User: The target is a DUF551 domain-containing protein, and the binder is a nanobody of 125 residues. Both are numbered sequentially along the chains shown.
Target sequence: MTTDWKSVNDEMPEVGQRVEFFFAPKPDFIIEDTGIFQGYYVDEDGKEWKDMHIFTGDSGGWLTGDVTHWKPLQQKGK
Starting nanobody: QVQLVESGGGSVQAGGSLRLSCAASGNTSSIKTMGWFRQGPGKEREGVASINRRIGMAYYTDSVKGRFTISQDNAKNTIYLQMNSLKPEDTAMYFCAGSLAKAFFLYNTEVFDYWGRGTQVTVSS

Predicted starting complex, target first:
């Protein structure tokens, strides 16, 4: 569980996949949440912005481009 | 190196509307996310709405969804909060906040690096 963090620079989850993820905007400040990888932002012209990954968090909020690591979330009986 | 100045607060009867403005000045290109927080008497500061400045996506706390709208005018380095159908419970000091992070959510104020002095909103029954 805790040993398999994946970097967004190396690999992204599948769109719709439930994940654990974290975002570390400051050296001693880490936000960990669970949620869903929603893909990348797509603008009004249909262009996908590869630097704007979107994760929605179960605690509420949008983590757009600042997630650094993730791993698959295993749910019992699902 | 960044200043945020709120305006547009005031007193209004329940059911009324107000529009808040927050003008950013200084090195504003570093600010990726802006938002509104509020603090009522004797309460902790709580998030209201936030917006990613580059893509315009917004997030709202549940109690204001459908009533409040955050928007931006990047040419003026300004965000707005349109507050409709105001309730006495919305009475609070409203603070503008800015963040260097692209992520936006409302429960953790430590992500926000810059804060305004606040503008008072009072809603009478």
């Amino acid at each position: 569980m805790t040993t398999d963090w994946k970097s967004v620079n190396d690999e992204m989850p599948e769109v719709g996949q439930r994940v654990e993820f974290f975002f570390a905007p400051k050296p001693d400040f880490i936000i960990e949440d669970t949620g869903i990888f929603q893909g990348y932002y797509v603008d009004e012209d249909g262009k996908e912005w590869k630097d704007m990954h979107i994760f929605t968090g179960d605690s509420g909020g949008w983590l757009t481009g600042d997630v650094t690591h993730w791993k698959p979330l295993q749910q019992k009986g699902k | 190196q960044v200043q945020l100045v709120e305006s547009g607060g005031g007193s209004v009867q329940a059911g009324g509307s107000l529009r808040l403005s927050c003008a950013a000045s200084g090195n504003t290109s570093s600010i990726k996310t802006m938002g509104w927080f509020r603090q009522g008497p004797g309460k902790e500061r709580e998030g209201v709405a936030s917006i990613n400045r580059r893509i315009g996506m917004a997030y709202y706390t549940d109690s204001v969804k459908g009533r409040f709208t955050i928007s931006q005018d990047n040419a003026k380095n300004t965000i707005y909060l349109q507050m409709n159908s105001l309730k006495p419970e919305d009475t609070a000091m409203y603070f503008c906040a800015g963040s260097l992070a692209k992520a936006f959510f409302l429960y953790n104020t430590e992500v926000f690096d810059y804060w305004g002095r606040g503008t008072q909103v009072t809603v009478s029954s």
What does the binding site look like?

Expert: It is a largely greasy surface with charges at its edges. The target offers Phe23, Ile31, Trp62 and Leu63 to CDR3, and Tyr41, Trp49 and Met52 to CDR2. Lys26, Asp51 and Asp66 add charge. In the starting design, the binder's Arg54 forms a salt bridge with the target's Asp51, and Phe105 packs against Phe23, Ile31 and Leu63. The structures, and the effect of every sequence change, are inferred from a prediction model's confidence in the interface; nothing here is measured.

User: The first variant pairs I55F in CDR2 with D113M in CDR3. How would you characterise its impact on the bound state?

Expert: The bound state is predicted to be stabilised, so both substitutions enter the working design. Residue 55 touches the target's Tyr41, Trp49 and Met52 before and after, and Phe probably suits them by offering a broad aromatic face. Asp113 gives up a salt bridge with Lys26, while Met113 still packs on that residue. The two changes aren't separated.

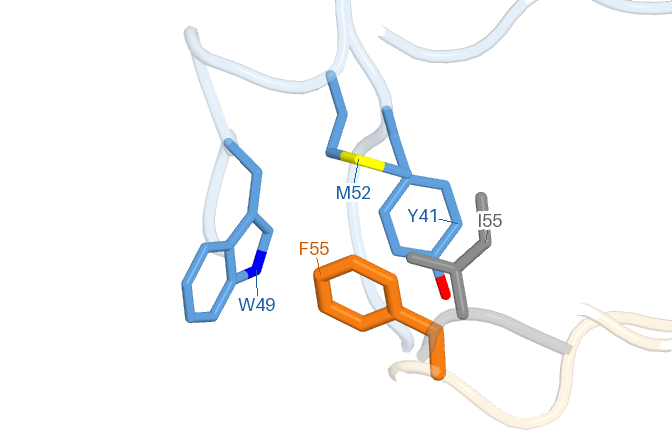
I55F beside the target's Tyr41, Trp49 and Met52, with the old side chain gray, the new one orange and the target blue. Throughout, dashed lines are the polar contacts of just the one model drawn; the text counts only contacts that most of the models share.

User: Next come M57F in CDR2 and A101F in CDR3. Does this variant retain, exceed or fall short of the working design's binding?

Expert: It is predicted to fall far short, so the working design stands. Met57 was packing on the target's Tyr41, and Ala101 only grazed Pro25 and Asp66. The model finds no reliable placement for the variant, so contacts can't say which Phe is at fault, or why.

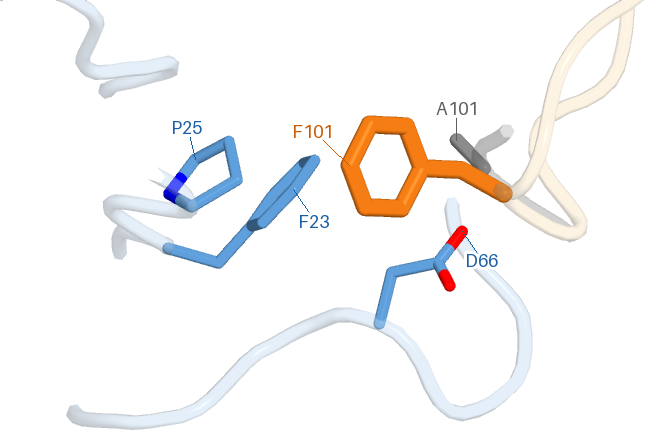
A101F near the target's Phe23, Pro25 and Asp66.

User: Take F55V in CDR2 with K102R in CDR3. Does that weaken or strengthen the grip on the target?

Expert: The predicted grip weakens, and neither substitution is kept. Val55 still meets the target's Tyr41 and Met52 but loses Trp49, plausibly because it is smaller. Arg102 gains a salt bridge with Asp51 and a side-chain hydrogen bond to Gly65's backbone, but its own backbone keeps only the bond to Asp66, not the one to Thr64. The added charge pairing evidently doesn't rescue the pair.

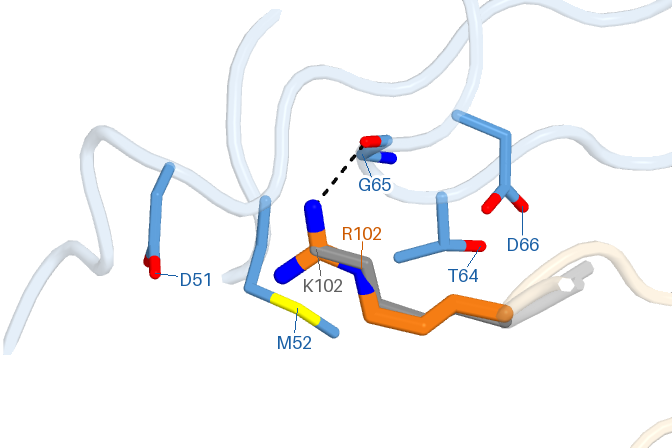
K102R with the target's Asp51, Met52, Thr64, Gly65 and Asp66.

User: What do Y59I, in CDR2, and E110W, in CDR3, do together to the bound state?

Expert: It is predicted to be destabilised, and the working design stays put. Tyr59 packs on the target's Trp62; Ile59 has no steady contact. Glu110 packs on Phe29 and bonds to Lys26 through its backbone, and Trp110 swaps both for packing on Ile31. Leu100 gains contact with Pro25, but the likely net effect is lost anchoring.

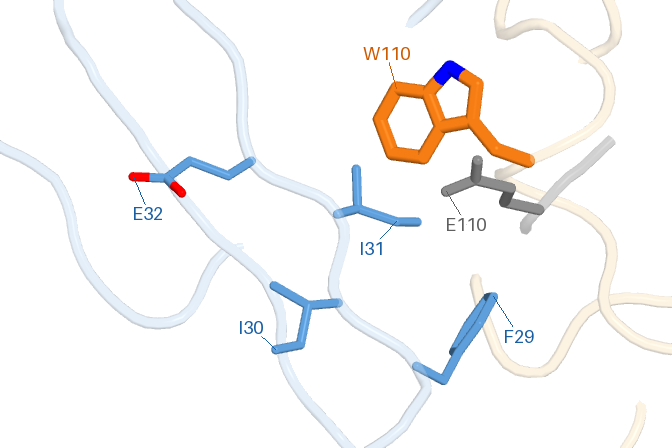
E110W near the target's Phe29, Ile30, Ile31 and Glu32.

User: M57F returns, now with A103S in CDR3. How does this variant compare with the working design?

Expert: It is predicted to exceed it, and both substitutions are carried forward. Phe57 packs on the target's Tyr41, as Met57 did. Ser103 keeps Ala103's packing on Leu63 and backbone bond to Asp66, and its side chain adds hydrogen bonds to Thr64's backbone and to Asp66. Those polar bonds probably help, though Lys102 and Phe104 each lose a backbone bond. M57F is evidently tolerable in this pairing.

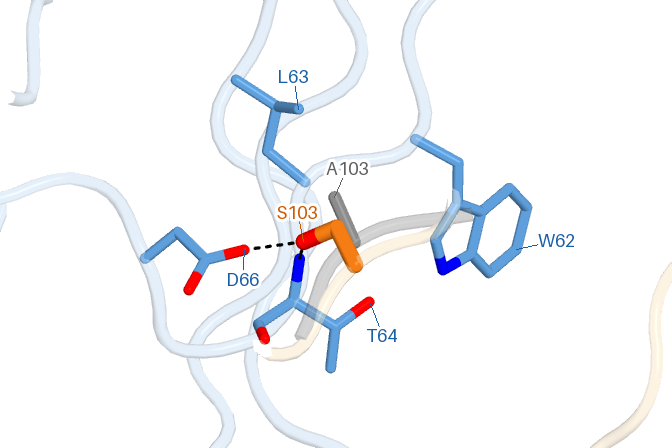
A103S with the target's Trp62, Leu63, Thr64 and Asp66.

User: Four CDR3 substitutions come next: S103T, F105N, V111L and F112I. Is the grip weaker or stronger?

Expert: Much weaker, by prediction, so all four are dropped. Before the change, Ser103 is hydrogen-bonded to the target's Thr64 and Asp66, Phe105 sits against Phe23, Ile31 and Leu63, and Val111 packs on Pro25. Phe112 hardly touches Lys26. The variant has no dependable pose. Polar Asn in a greasy spot is a plausible culprit, but the four are not separated.

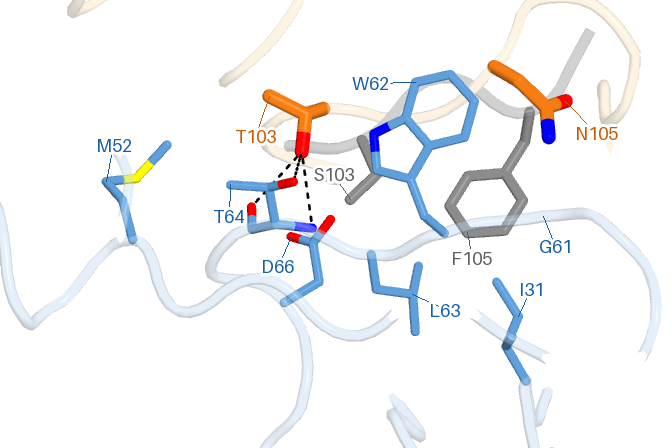
S103T and F105N around the target's Ile31, Met52, Gly61, Trp62, Leu63, Thr64 and Asp66.

User: What happens to the bound state with F55L in CDR2 and F105R in CDR3?

Expert: It is predicted to be destabilised, so the working design is unchanged. Leu55 keeps the target's Trp49 and Met52 but loses Tyr41. Arg105 leaves Phe23, Ile31 and Leu63 and packs on Trp62 instead. The whole pose shifts, and Glu110's backbone bond to Lys26 disappears. A charged side chain probably fits poorly where Phe105 sat among greasy residues.

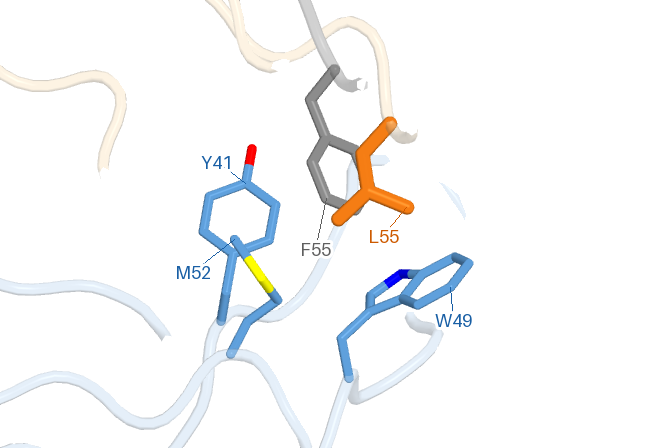
F55L with the target's Tyr41, Trp49 and Met52.

User: Now F55I, the reverse of an earlier change, with T109P in CDR3. Does the variant hold its own against the working design?

Expert: It is predicted to fall short, and neither substitution is adopted. Ile55 keeps the target's Tyr41 and Met52 but not Trp49, and Phe57 also loses Tyr41. Residue 109 has no steady contact as either Thr or Pro. The lost aromatic packing in CDR2 is the likelier cause.

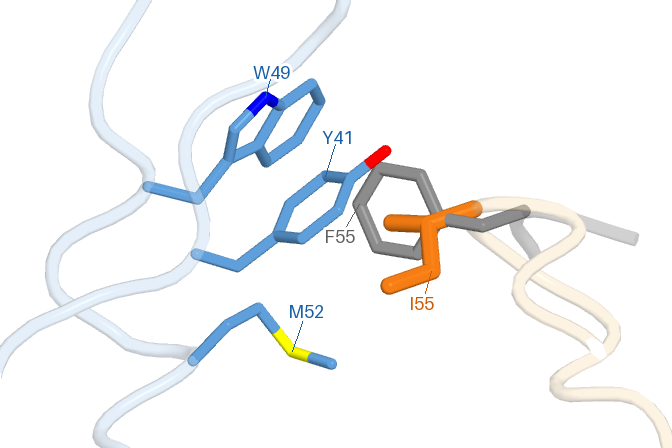
F55I with the target's Tyr41, Trp49 and Met52.

User: How do S103E and M113W, both in CDR3, affect the grip?

Expert: They are predicted to weaken it greatly, so Ser103 and Met113 remain. Ser103 is bonded to the target's Thr64 and Asp66, while Met113 only brushes Lys26 and Pro27. The variant's pose is unreliable. Glu103 would put a negative charge near Asp66, so repulsion is a reasonable suspicion, but M113W could also contribute.

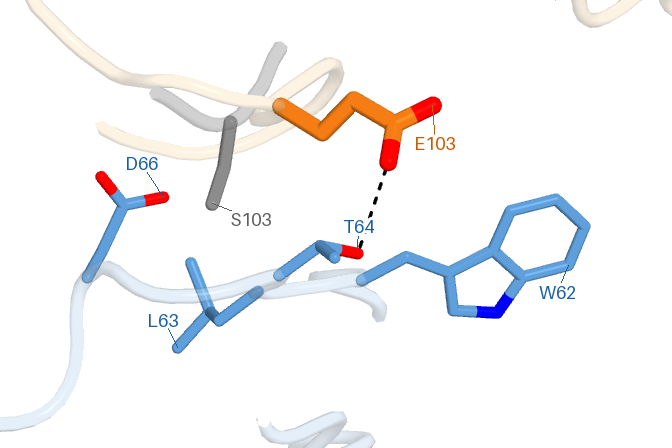
S103E near the target's Trp62, Leu63, Thr64 and Asp66.

User: The next variant combines R54N and F55Q in CDR2 with A101Y and E110V in CDR3. What is the impact on the bound state?

Expert: A large predicted destabilisation; the working design stays. Arg54 has a salt bridge with the target's Asp51 and packs on Trp49, and Phe55 packs on Tyr41, Trp49 and Met52. Ala101 makes only slight contact, while Glu110 holds Lys26 and Phe29. No trustworthy pose replaces these. Asn lacks the positive charge needed for the salt bridge, which may matter, but the blame can't be divided.

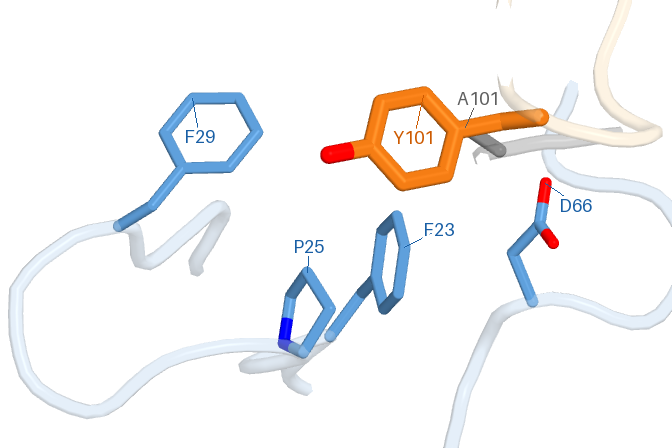
A101Y near the target's Phe23, Pro25, Phe29 and Asp66.

User: Consider F55V and F57Y in CDR2 with F105I and V111I in CDR3. Does this variant match the working design?

Expert: It is predicted to fall far short, and none of the four is kept. CDR2 looks sound: Val55 retains all three of its contacts, and Tyr57 adds packing on the target's Thr64 and a hydrogen bond to Trp62. In CDR3, however, Ile105 exchanges Phe23, Ile31 and Leu63 for Gly61, Ile111 loses firm packing on Pro25, and Glu110 loses its bond to Lys26. The weakened CDR3 contacts probably outweigh the gains.

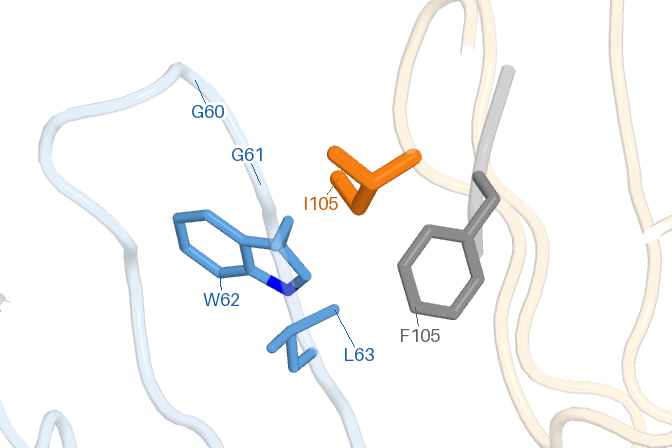
F105I near the target's Gly60, Gly61, Trp62 and Leu63, with the old binder laid onto the new pose.

User: F57Y appears again, this time with K102S in CDR3. Weaker or stronger?

Expert: Much weaker, by prediction, so Phe57 and Lys102 stay. Lys102's side chain bonds to the backbone of the target's Gly65, and its own backbone bonds to Asp66. Ser is shorter and uncharged, so it may not replace that reach. The variant has no reliable pose, and F57Y remains a possible contributor.

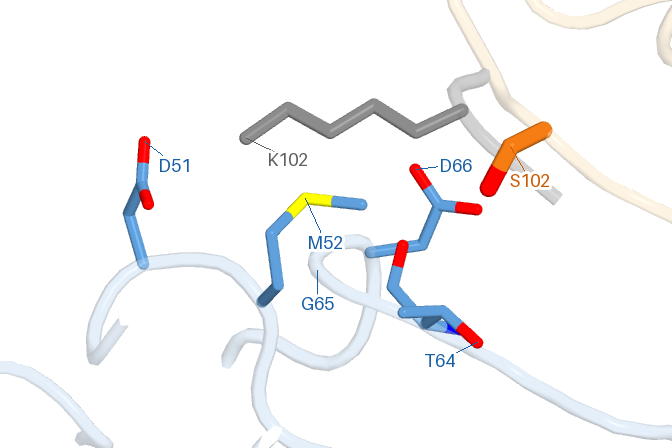
K102S near the target's Asp51, Met52, Thr64, Gly65 and Asp66, with the variant laid onto the earlier design's pose.

User: What do F104P and T109P, two CDR3 changes to proline, do to the bound state?

Expert: It is predicted to be stabilised, and both prolines join the working design. The contacts barely explain it: Pro104 lightly touches the target's Trp62, where Phe104 had no steady contact, and residue 109 still has none. Met113 gains packing on Pro27. Proline stiffens a backbone, which may help the loop, but that is only an inference.

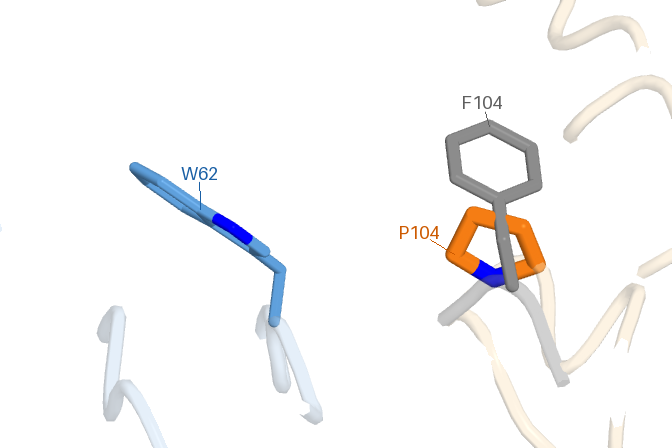
F104P beside the target's Trp62.

User: Four more in CDR3: A101F, F105T, Y107L and F112W. How does this variant compare?

Expert: It is predicted to exceed the working design, and all four are carried forward. Phe101 packs on the target's Pro25. Thr105 gives up Phe23, Ile31 and Leu63, but packs on Trp62 and bonds to its backbone through the side chain. The neighbouring Leu106 now covers Phe23 and Leu63, which probably makes up for much of the loss. Leu107 has no steady contact, and Trp112 barely reaches Lys26. The individual contributions are unknown.

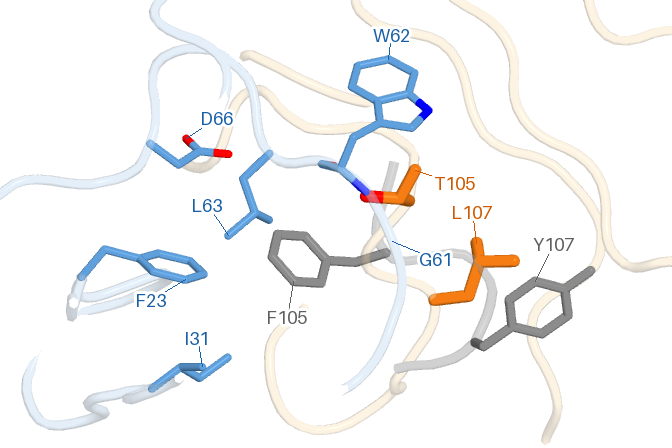
F105T and Y107L near the target's Phe23, Ile31, Gly61, Trp62, Leu63 and Asp66.

User: With that as the reference, what do K102Q and T105V do to the grip?

Expert: They are predicted to weaken it greatly, so both are rejected. Gln102 packs on the target's Met52 and keeps its backbone bond to Asp66, but loses Gly65. Val105 only brushes Trp62; it has no hydroxyl with which to restore Thr105's hydrogen bond. Leu106 also comes away from Phe23 and Leu63, although Phe101 gains Phe23 and Asp66.

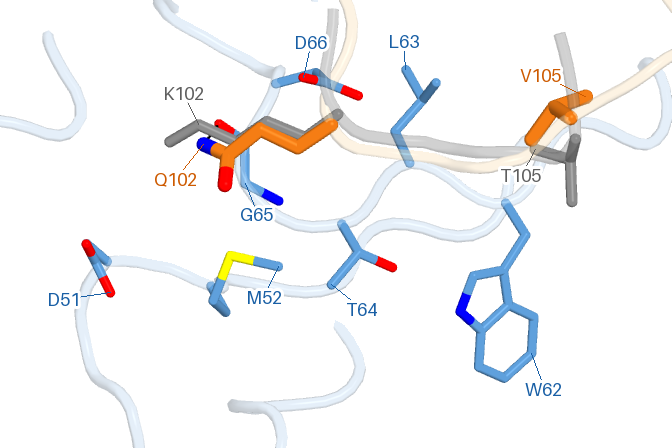
K102Q and T105V around the target's Asp51, Met52, Trp62, Leu63, Thr64, Gly65 and Asp66.

User: Last, F101A and S103A, both in CDR3. Does the variant retain the working design's binding?

Expert: No, it is predicted to fall far short. Phe101 packs on the target's Pro25, and Ser103 bonds to Thr64 and Asp66. Ala can do neither job as well, having a small side chain that forms no hydrogen bonds. The pose is unreliable, so the two losses can't be weighed separately.

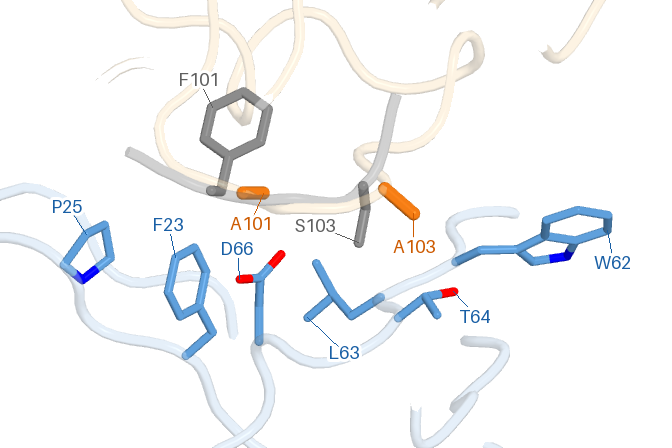
S103A and F101A near the target's Phe23, Pro25, Trp62, Leu63, Thr64 and Asp66.

User: Which design is best overall, then?

Expert: The one carrying A101F, F105T, Y107L and F112W on top of the earlier accepted substitutions. It is predicted to bind far better than the start, with a confident modelled interface.
Final sequence: QVQLVESGGGSVQAGGSLRLSCAASGNTSSIKTMGWFRQGPGKEREGVASINRRFGFAYYTDSVKGRFTISQDNAKNTIYLQMNSLKPEDTAMYFCAGSLFKSPTLLNPEVWMYWGRGTQVTVSS

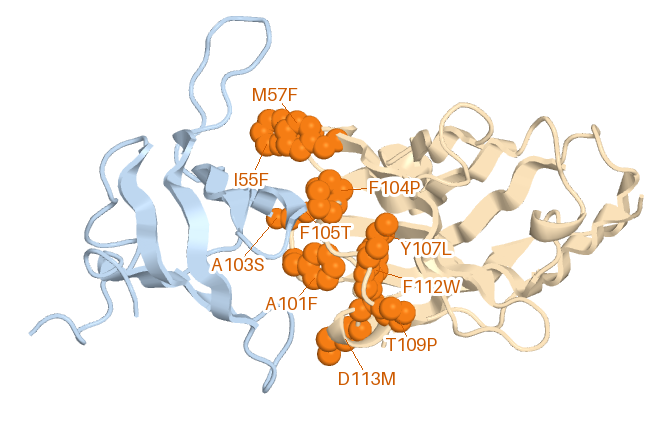
The whole final complex, with the target pale blue, the binder pale orange and the side chains that differ from the start shown as orange spheres.

User: What does this target want from a binder?

Expert: In CDR2, the predictions favor Phe55 against the target's Tyr41, Trp49 and Met52; Val, Leu, Ile and Gln all appear in weaker variants, though always with other changes. Arg54 suits Asp51 by charge. Phe57 is accepted, while both variants with Tyr there do far worse, again in company.

In CDR3, they favor Lys102 reaching Gly65, and a small hydroxyl at Ser103 for Thr64 and Asp66. Thr, Glu and Ala at 103 all occur in much weaker variants. Position 105 depends on its surroundings: Phe works in the earlier loop, and Thr works once Leu106 covers Phe23 and Leu63. Asn, Arg, Ile and later Val don't pay off in their combinations. Phe101 also depends on context, failing in one combination and succeeding in another. Glu110 is best left holding Lys26 and Phe29.

So the predictions favor aromatic packing in CDR2, precise polar contacts along the target's Trp62 to Asp66 stretch, and greasy cover over Phe23 and Leu63. They advise against trimming Phe55, placing a negative charge beside Asp66, or judging a substitution by one added contact.